# Fitting a minibinder to a PRC-barrel protein

An arginine juts from a helix on our target, offering a positive charge beside a glycine-rich loop. The target is a PRC-barrel domain-containing protein from Pseudonocardia, possibly just one domain of it, and the binder is a 92-residue miniprotein.

Target sequence: MDTGDQVPRLLRATAYSGGGRRIGPIAAVYVDETDRPAWVSILVDPADGERLVPLARSWLYPDRRLVVAVIRRAVEEAPVAPSGHLGAEEEDLLFRYYAHVITPASGRVLPAAVVGARLPRATDPAAVRLRRVTAAAVTAHSEGSGALG

Starting binder: SEEVFEKVKEMFKKYASVDIDEEDLKKLVSGIEDIIKDLFKENGSLTFPEVVDKAYEKYKSKYDFDTAEEMTTYTLNAMSKLGLVQMLPFNQ

Backbone model:
């Protein structure tokens, strides 16, 4: 998977629940140490802040629909995203939250062992794990490289 | 079935955002199971949004769309854990 291609596509997408209802536009993409997208933030309501949703088992369609493996109510009730990066402890909290509300809409429930297999304890637990990327950052970068066309 | 209902009840007690009494919950789960079976019988497969839409249309006098989505989720998850359905990506 080409991580450079996926981030701009995600940032242009709108999130939908597995049941087909619109949740909201993507505000930011959270990439791991290898620049692979792992989470997105969704702007459900501008007054309510951003909600983090895992990209696991999601699907990005050519028509800019990102279908996520969670129900809309779970996203609306999710913890408001912190500013800046997402640490390993914050990611673990979100996995635990979503493990209780993740649907088998794509045919699977995320197992607790998958959360534990993310061995952030092999590195500094307080270290930045996920870097937040926004449309403004991508547009500035893309203007430099997108001129090649 | 009683096995599906018991598993849904466990999920409902732990996770549900809505308050549905046990008798109504049993009826709702049974109704969603029937929708799933009818879709399999007629089409050979189904998608998650098809079940949600039919559940919502059947129960919208009592439950909103988000509740239908949530309860369909619990019911399909329970059926999958019992080996009664096989889940695929929802665009298939």
């Amino acid at each position: 998977m080409d991580t450079g291609d996926q981030v701009p596509r995600l940032l242009r997408a709108t999130a939908y629940s597995g049941g087909g209802r619109r949740i909201g536009p993507i505000a930011a993409v959270y990439v791991d140490e290898t620049d692979r997208p792992a989470w997105v933030s969704i702007l459900v309501d501008p007054a309510d802040g951003e909600r983090l949703v895992p990209l696991a088992r999601s699907w990005l369609y050519p028509d800019r629909r990102l279908v996520v493996a969670v129900i809309r109510r779970a996203v609306e009730e999710a913890p408001v995203a912190p500013s800046g990066h997402l640490g390993a402890e914050e990611e673990d909290l979100l996995f635990r939250y979503y493990a209780h509300v993740i649907t088998p809409a794509s045919g699977r429930v995320l197992p607790a062992a998958v959360v534990g297999a993310r061995l952030p304890r092999a590195t500094d637990p307080a270290a930045v794990r996920l870097r937040r990327v926004t449309a403004a950052a991508v547009t500035a970068h893309s203007e430099g490289s997108g001129a090649l066309g | 079935s009683e096995e599906v209902f018991e598993k849904v009840k466990e999920m409902f007690k732990k996770y549900a955002s809505v308050d549905i009494d046990e008798e109504d919950l049993k009826k709702l789960v049974s109704g969603i199971e029937d929708i799933i079976k009818d879709l399999f019988k007629e089409n050979g497969s189904l998608t998650f949004p098809e079940v949600v839409d039919k559940a919502y249309e059947k129960y919208k006098s009592k439950y909103d769309f988000d509740t239908a989505e949530e309860m369909t989720t619990y019911t399909l998850n329970a059926m999958s854990k019992l080996g009664l359905v096989q889940m695929l990506p929802f665009n298939q």

All structures and binding outcomes here are computed, not measured. Each design mutates the incumbent, the best binder so far, and is compared with it. Mutated positions always belong to the binder.

## 1. Glu69→Gln + Glu70→Arg

Problem: Should I expect Glu69→Gln + Glu70→Arg to change binding?

Solution: Yes, the prediction is far worse, with no reliable pose. In the incumbent's fourth helix, Glu69 hydrogen-bonds to target Ser17 and the backbone of target Gly19 and Arg72, while Glu70 forms a salt bridge with target Arg73. Removing one negative charge and reversing another probably suits these arginines poorly. The starting binder stays.

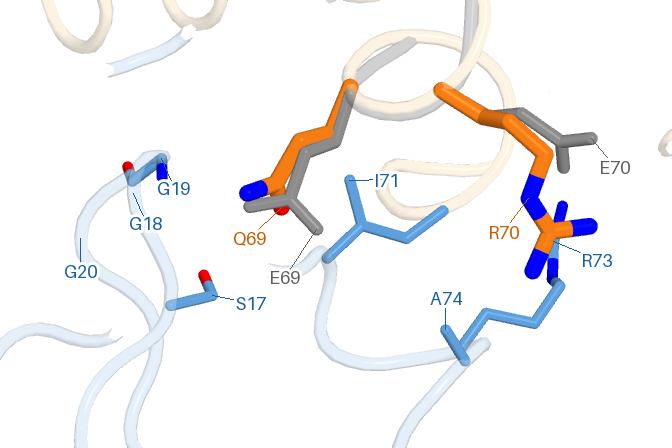
Glu69→Gln + Glu70→Arg overlaid on the earlier pose near target Ser17, Gly19 and Arg73, with old side chains gray, new ones orange and target residues blue. Each close-up shows one of several predicted models, with close polar atoms joined by dashes; some don't hold up in repeat predictions, and the text doesn't count them.

## 2. Met87→Val

Problem: Is complex formation favoured or disfavoured by Met87→Val?

Solution: Favoured, the model says. Both side chains rest against target Pro104 from the binder's strand, so the contacts don't explain the gain. Valine's branched shape may steady the strand. This design becomes the incumbent.

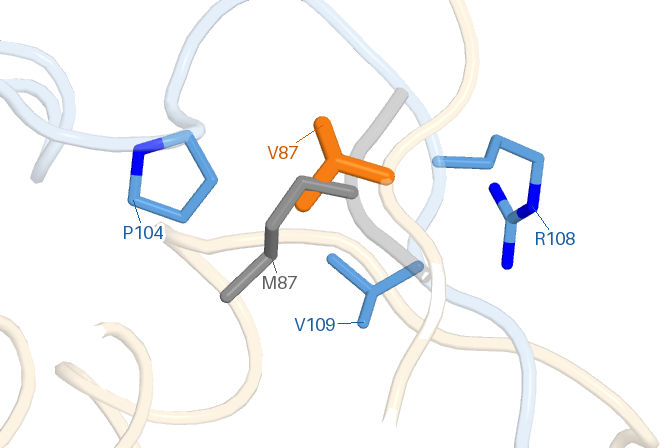
Met87→Val near target Pro104, with the old binder overlaid on the new pose.

## 3. Phe48→Tyr + Pro89→Phe

Problem: Is the Phe48→Tyr + Pro89→Phe variant going to bind worse?

Solution: No, it is predicted to bind better. In the third helix, Tyr48 keeps phenylalanine's contacts with target Gly18, Thr103 and Pro104, trading Gly19 for Ala105. On the strand, Pro89 only grazes target Ser106 and Gly107, whereas Phe89 lies against target Arg57, and aromatic rings pair well with arginine. Either mutation could be responsible, and both carry forward.

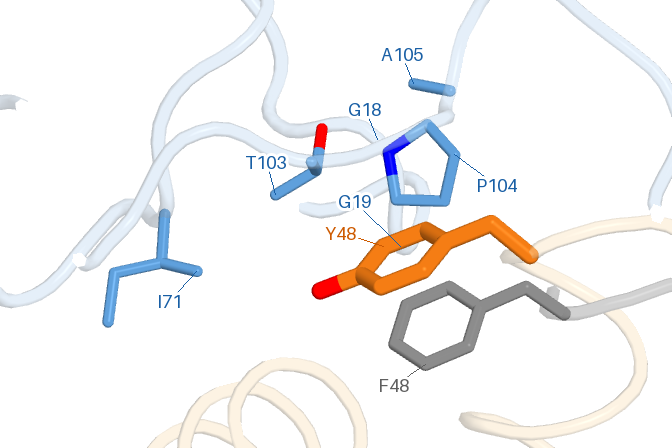
Phe48→Tyr among target Gly18, Gly19, Pro104 and Ala105.

## 4. Phe40→Leu

Problem: Should I expect Phe40→Leu to leave binding intact?

Solution: No, predicted binding worsens. From the second helix, Phe40 covers target Val109, Leu110 and Pro111, but leucine misses Val109. Binder Leu84 also loses its backbone hydrogen bond to target Ala112. New contacts elsewhere, including binder Leu76 on target Val109, apparently cannot replace the ring. Phe40 stays.

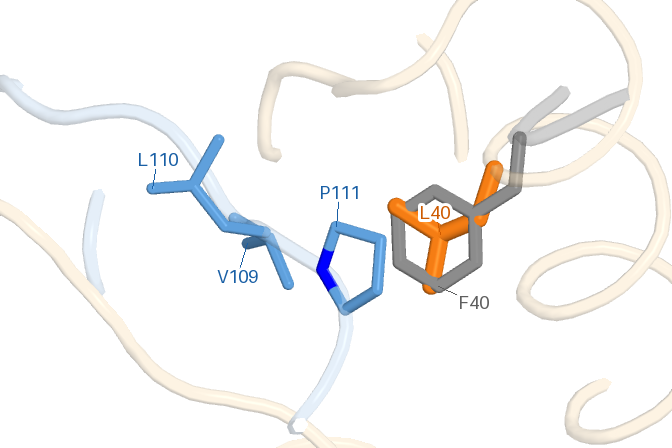
Phe40→Leu beside target Val109, Leu110 and Pro111.

## 5. Leu46→Asn + Glu70→Ser + Leu84→Trp

Problem: Does Leu46→Asn + Glu70→Ser + Leu84→Trp favour the complex?

Solution: It is strongly disfavoured in the prediction, which finds no convincing arrangement. Loop residues Leu46 and Leu84 make backbone hydrogen bonds to target Val109 and Ala112, respectively, and Leu46 also leans on that valine. Asparagine is polar, tryptophan is bulky, and serine cannot supply Glu70's salt bridge to target Arg73. Any could be costly, and none is kept.

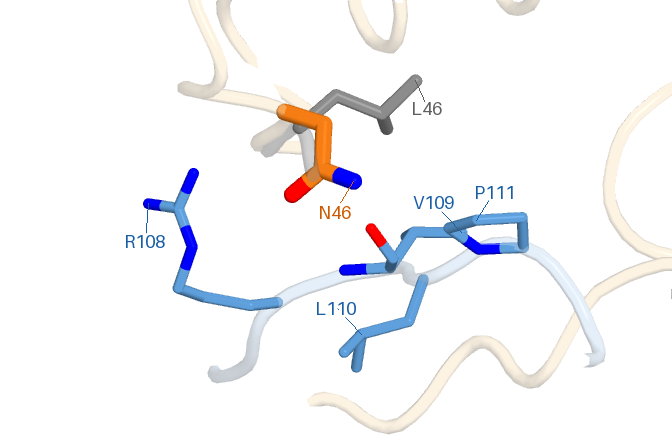
Leu46→Asn overlaid on the earlier pose near target Val109.

## 6. Phe65→Thr

Problem: Is the Phe65→Thr variant going to bind worse?

Solution: Yes, far worse by prediction. In the fourth helix, Phe65 spans target Gly19 and Arg21. Threonine reaches only Gly19, and the binder docks differently, suggesting that the broad ring helps seat it on this loop. Phe65 stays.

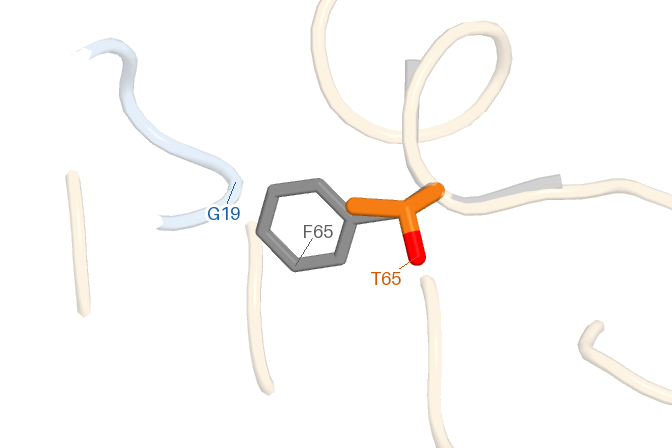
Phe65→Thr near target Gly19, with the old binder overlaid on the new pose.

## 7. Thr47→Ser

Problem: Should I expect Thr47→Ser to change binding?

Solution: Yes, the computed change is for the worse. Loop residue Thr47 presses against target Arg108, while serine merely brushes it and target Gly107. The missing methyl group probably matters, even though binder Ser45 gains a hydrogen bond to that arginine. Thr47 stays.

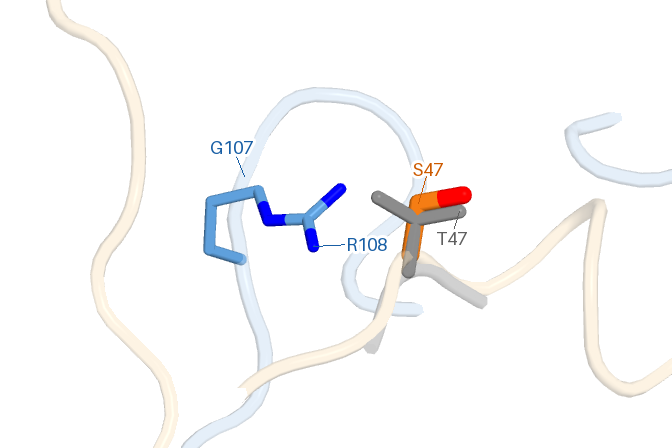
Thr47→Ser beside target Gly107 and Arg108.

## 8. Tyr48→Phe + Asp64→Ser + Phe90→Leu

Problem: Is complex formation favoured by Tyr48→Phe + Asp64→Ser + Phe90→Leu?

Solution: It is heavily disfavoured in the model. Position 48 trades target Ala105 back for Gly19. In the loops, Ser64 reduces the salt bridge with target Arg73 to a hydrogen bond, and Leu90 keeps target Trp59 and Ser106 but loses Gly107. Binder Tyr74 also leaves target His100. The losses cannot be apportioned, and the incumbent stands.

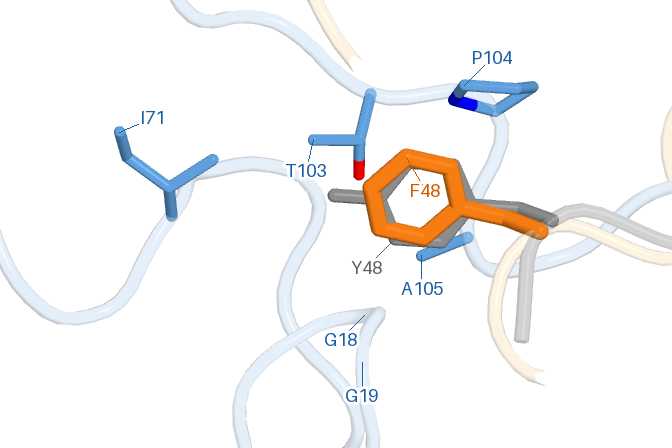
Tyr48→Phe near target Gly18, Gly19, Pro104 and Ala105.

## 9. Gly44→Tyr + Pro49→Gln + Asp66→Pro

Problem: Will the Gly44→Tyr + Pro49→Gln + Asp66→Pro variant bind worse?

Solution: Yes, much worse in the prediction, with its placement uncertain. In the incumbent, Gly44 skims target Pro111, Pro49 skims target Gly18 and Gly19, and Asp66 forms a salt bridge with target Arg72. Proline removes that charge and may disturb the fourth helix, though tyrosine could also strain the loop at 44. All are dropped.

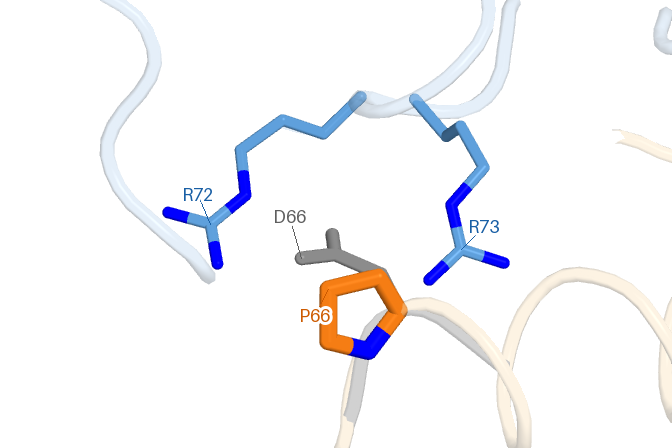
Asp66→Pro overlaid on the earlier pose near target Arg72 and Arg73.

## 10. Phe90→Gln

Problem: Should I expect Phe90→Gln to leave binding intact?

Solution: No, modelled binding declines. Phe90 nestles against target Trp59, Ser106 and Gly107, with a backbone hydrogen bond to Ser106. Glutamine retains only Trp59, which binder Gln92 now also touches. Phenylalanine's size and flat, nonpolar face probably help position this loop, and it stays.

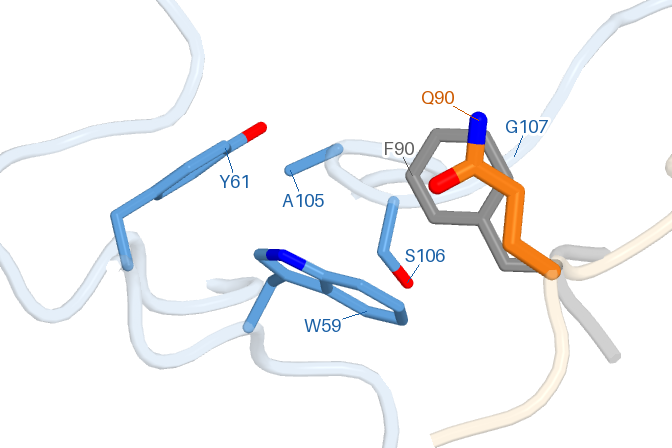
Phe90→Gln near target Trp59, Ser106 and Gly107.

## 11. Val18→Ala

Problem: Is complex formation favoured or disfavoured by Val18→Ala?

Solution: Neither, as the prediction is about the same. Both residues make only glancing contact with target Arg73 from a binder loop, so there is probably little to lose. The incumbent keeps Val18.

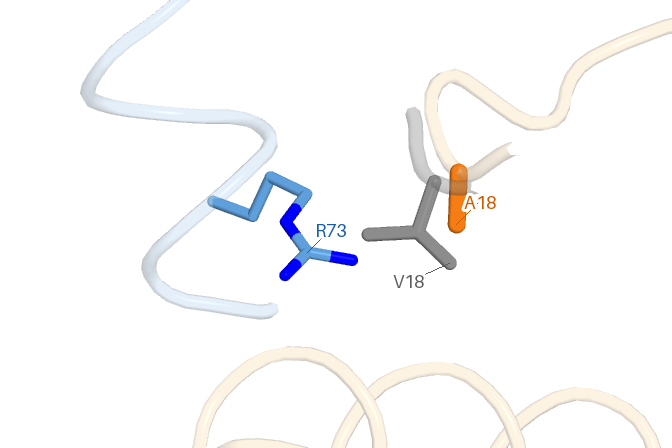
Val18→Ala beside target Arg73.

## 12. Phe40→Leu + Phe90→His

Problem: Is the Phe40→Leu + Phe90→His variant going to bind worse?

Solution: Yes, predicted binding is far worse. Leu40 again loses target Val109, which binder Leu76 picks up. His90 touches target Trp59 and hydrogen-bonds to the backbone of target Ser106, but loses Gly107 and the backbone-to-backbone pairing. Since Phe40→Leu alone costs less, the smaller, polar ring probably adds to the damage. Neither is kept.

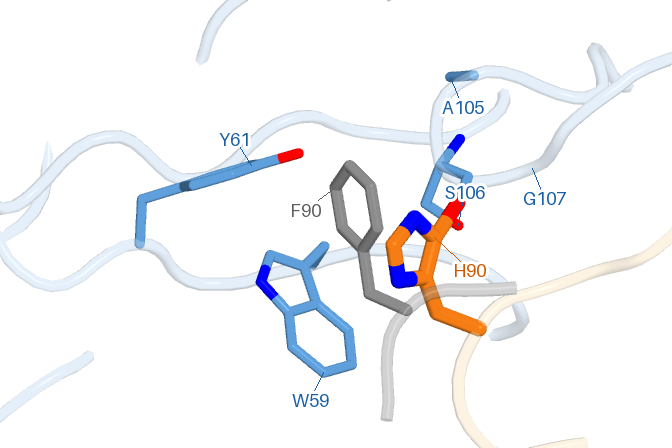
Phe90→His near target Trp59, Ser106 and Gly107.

## 13. Leu88→Ser + Phe90→Trp

Problem: Should I expect Leu88→Ser + Phe90→Trp to change binding?

Solution: Yes, the model predicts a large decline. Both positions keep their backbone hydrogen bonds, to target Arg108 and Ser106 respectively. However, Ser88 no longer reaches target Leu110, and Trp90 loses phenylalanine's packing with target Trp59, Ser106 and Gly107. Backbone pairing alone seems insufficient, and the incumbent stands.

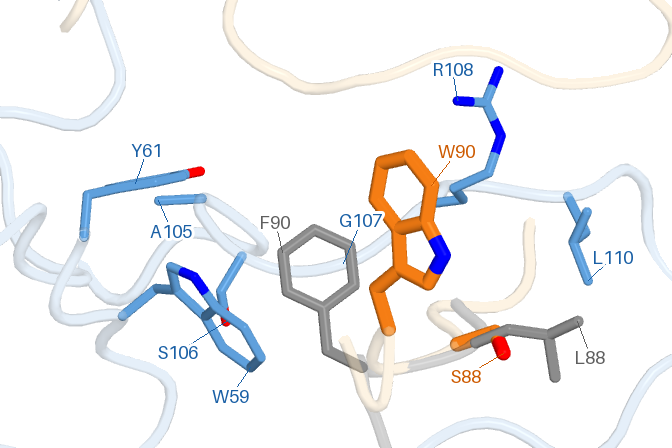
Leu88→Ser + Phe90→Trp near target Trp59, Ser106, Arg108 and Leu110.

## 14. Tyr74→Leu

Problem: Does Tyr74→Leu favour or disfavour the complex?

Solution: It is disfavoured in the computed complex. Both residues meet target His100 from the fourth helix, and binder Asn77 and Gln86 even gain contacts, so the contacts leave the decline unexplained. An aromatic ring may suit histidine better. Tyr74 stays.

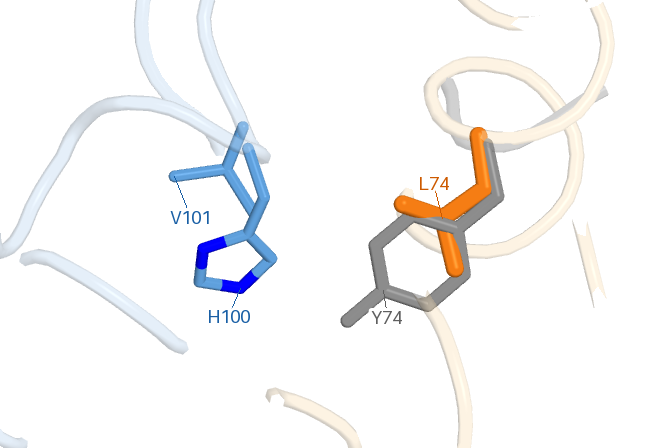
Tyr74→Leu beside target His100 and Val101.

## 15. Leu46→Gly + Val85→Met

Problem: Is the Leu46→Gly + Val85→Met variant going to bind worse?

Solution: Yes, far worse by prediction, and no trustworthy pose emerges. Loop residue Leu46 and strand residue Val85 both hug target Val109 in the incumbent. Glycine removes one side chain and methionine lengthens the other, plausibly spoiling a snug hydrophobic fit. Both are dropped.

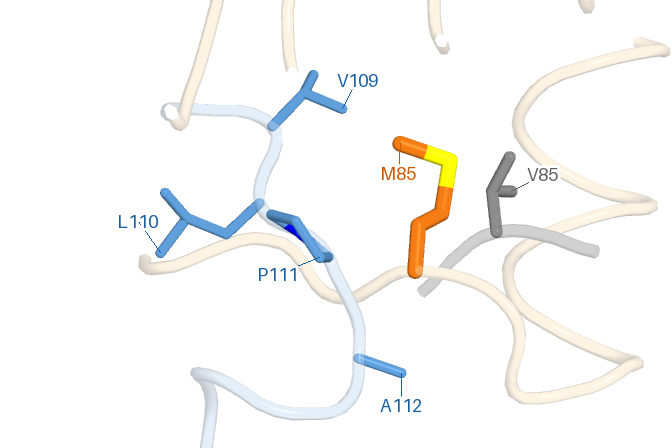
Val85→Met near target Val109, Leu110 and Pro111.

## 16. Thr73→Pro

Problem: Should I expect Thr73→Pro to leave binding intact?

Solution: No, the prediction deteriorates sharply and the docking becomes unreliable. Binder Thr73 sits against target Ile71, Val101 and Thr103. Proline cannot donate a backbone hydrogen bond and probably kinks the fourth helix, which carries much of the interface. Thr73 stays.

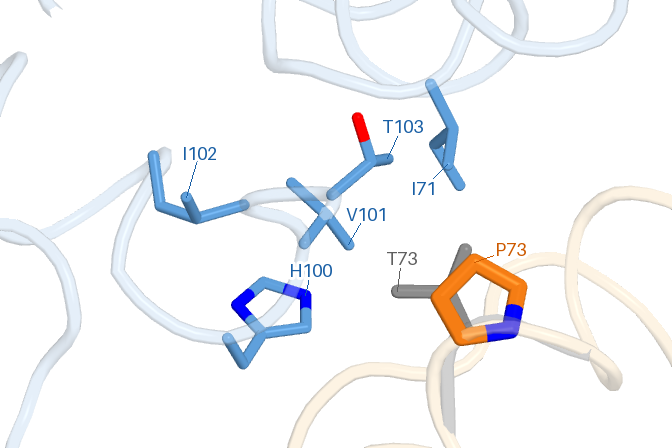
Thr73→Pro overlaid on the earlier pose near target Ile71, Val101 and Thr103.

## 17. Asp64→Glu + Leu88→Ile

Problem: Is complex formation favoured or disfavoured by Asp64→Glu + Leu88→Ile?

Solution: Strongly disfavoured, the model says. Glu64 keeps the charge but loses aspartate's salt bridge to target Arg73, perhaps because it is longer. Ile88 preserves leucine's contacts with target Arg108 and Leu110, yet binder Phe90 shifts from target Trp59 to Arg108. Either disturbance could matter, and neither mutation is kept.

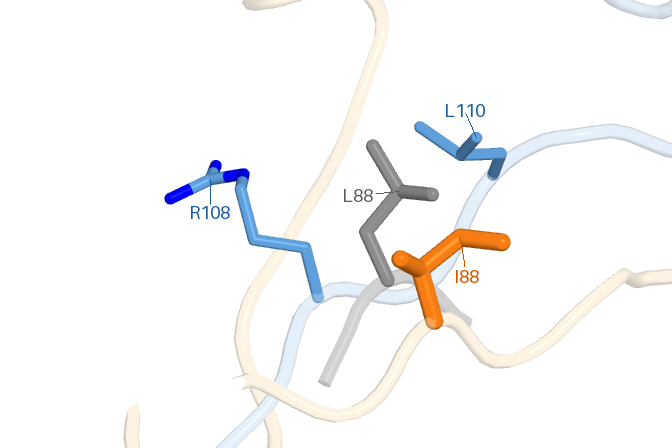
Leu88→Ile beside target Arg108 and Leu110.

## 18. Met11→Lys + Gln86→Val + Leu88→Glu

Problem: Is the Met11→Lys + Gln86→Val + Leu88→Glu variant going to bind worse?

Solution: No, it is predicted to bind better. Position 11, in the first helix, makes no lasting target contact either way. Val86 keeps the backbone bond to target Leu110 while its side chain moves from that leucine to target Ala112, Val115 and Pro120, a nonpolar patch suited to valine. Glu88 preserves leucine's contacts, and binder Ser45 now touches target Leu110. No mutation can be credited alone, and all carry forward.

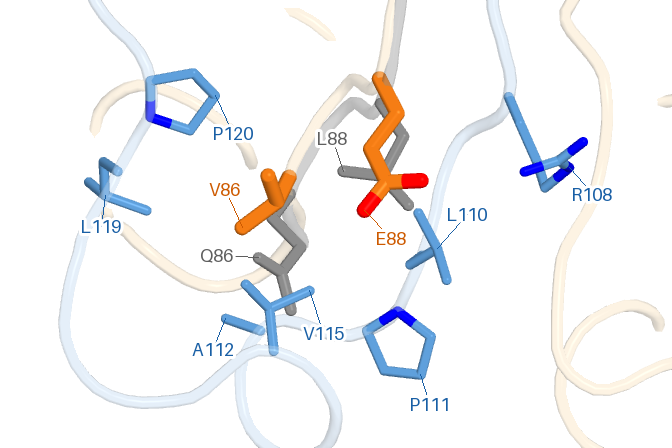
Gln86→Val + Leu88→Glu near target Arg108, Leu110, Ala112, Val115 and Pro120.

## What this target wants

The best binder is design 18, combining Met11→Lys, Phe48→Tyr, Gln86→Val, Met87→Val, Leu88→Glu and Pro89→Phe. Its modelled interface is confident, and it is predicted to bind far better than the start.

Final binder: SEEVFEKVKEKFKKYASVDIDEEDLKKLVSGIEDIIKDLFKENGSLTYPEVVDKAYEKYKSKYDFDTAEEMTTYTLNAMSKLGLVVVEFFNQ

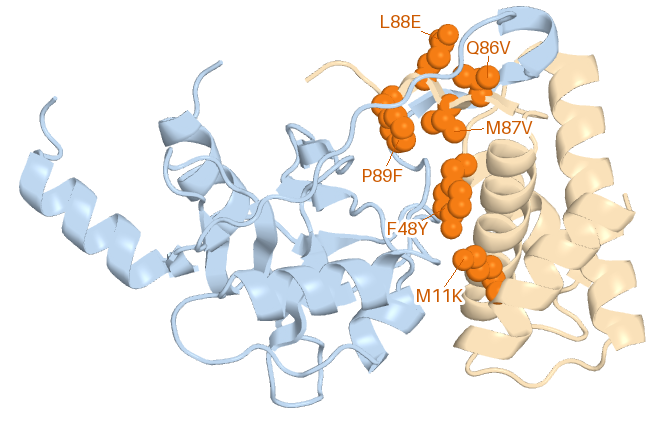
The final complex, with the target pale blue, the binder pale orange and side chains that differ from the start as orange spheres.

The predictions favour an acidic face in and beside the binder's fourth helix: Asp64 and Glu70 for target Arg73, Asp66 for target Arg72, and Glu69 for hydrogen bonds to target Ser17 and nearby backbone. These are only changed alongside other mutations, so their individual worth is uncertain.

They also favour a binder strand paired with target Arg108 and Leu110, with compact Val87 against target Pro104. The best design adds Val86 in the neighbouring nonpolar patch and surrounds target Val109 with binder Phe40, Leu46 and Val85.

Single mutations support aromatics at binder positions 40, 65, 74 and 90, and threonine over serine at 47. Binder Tyr48 and Phe89 are favoured as a pair. The predictions argue against shrinking those rings, stripping charge from the acidic face, putting small or polar residues at 46, or introducing proline into the fourth helix.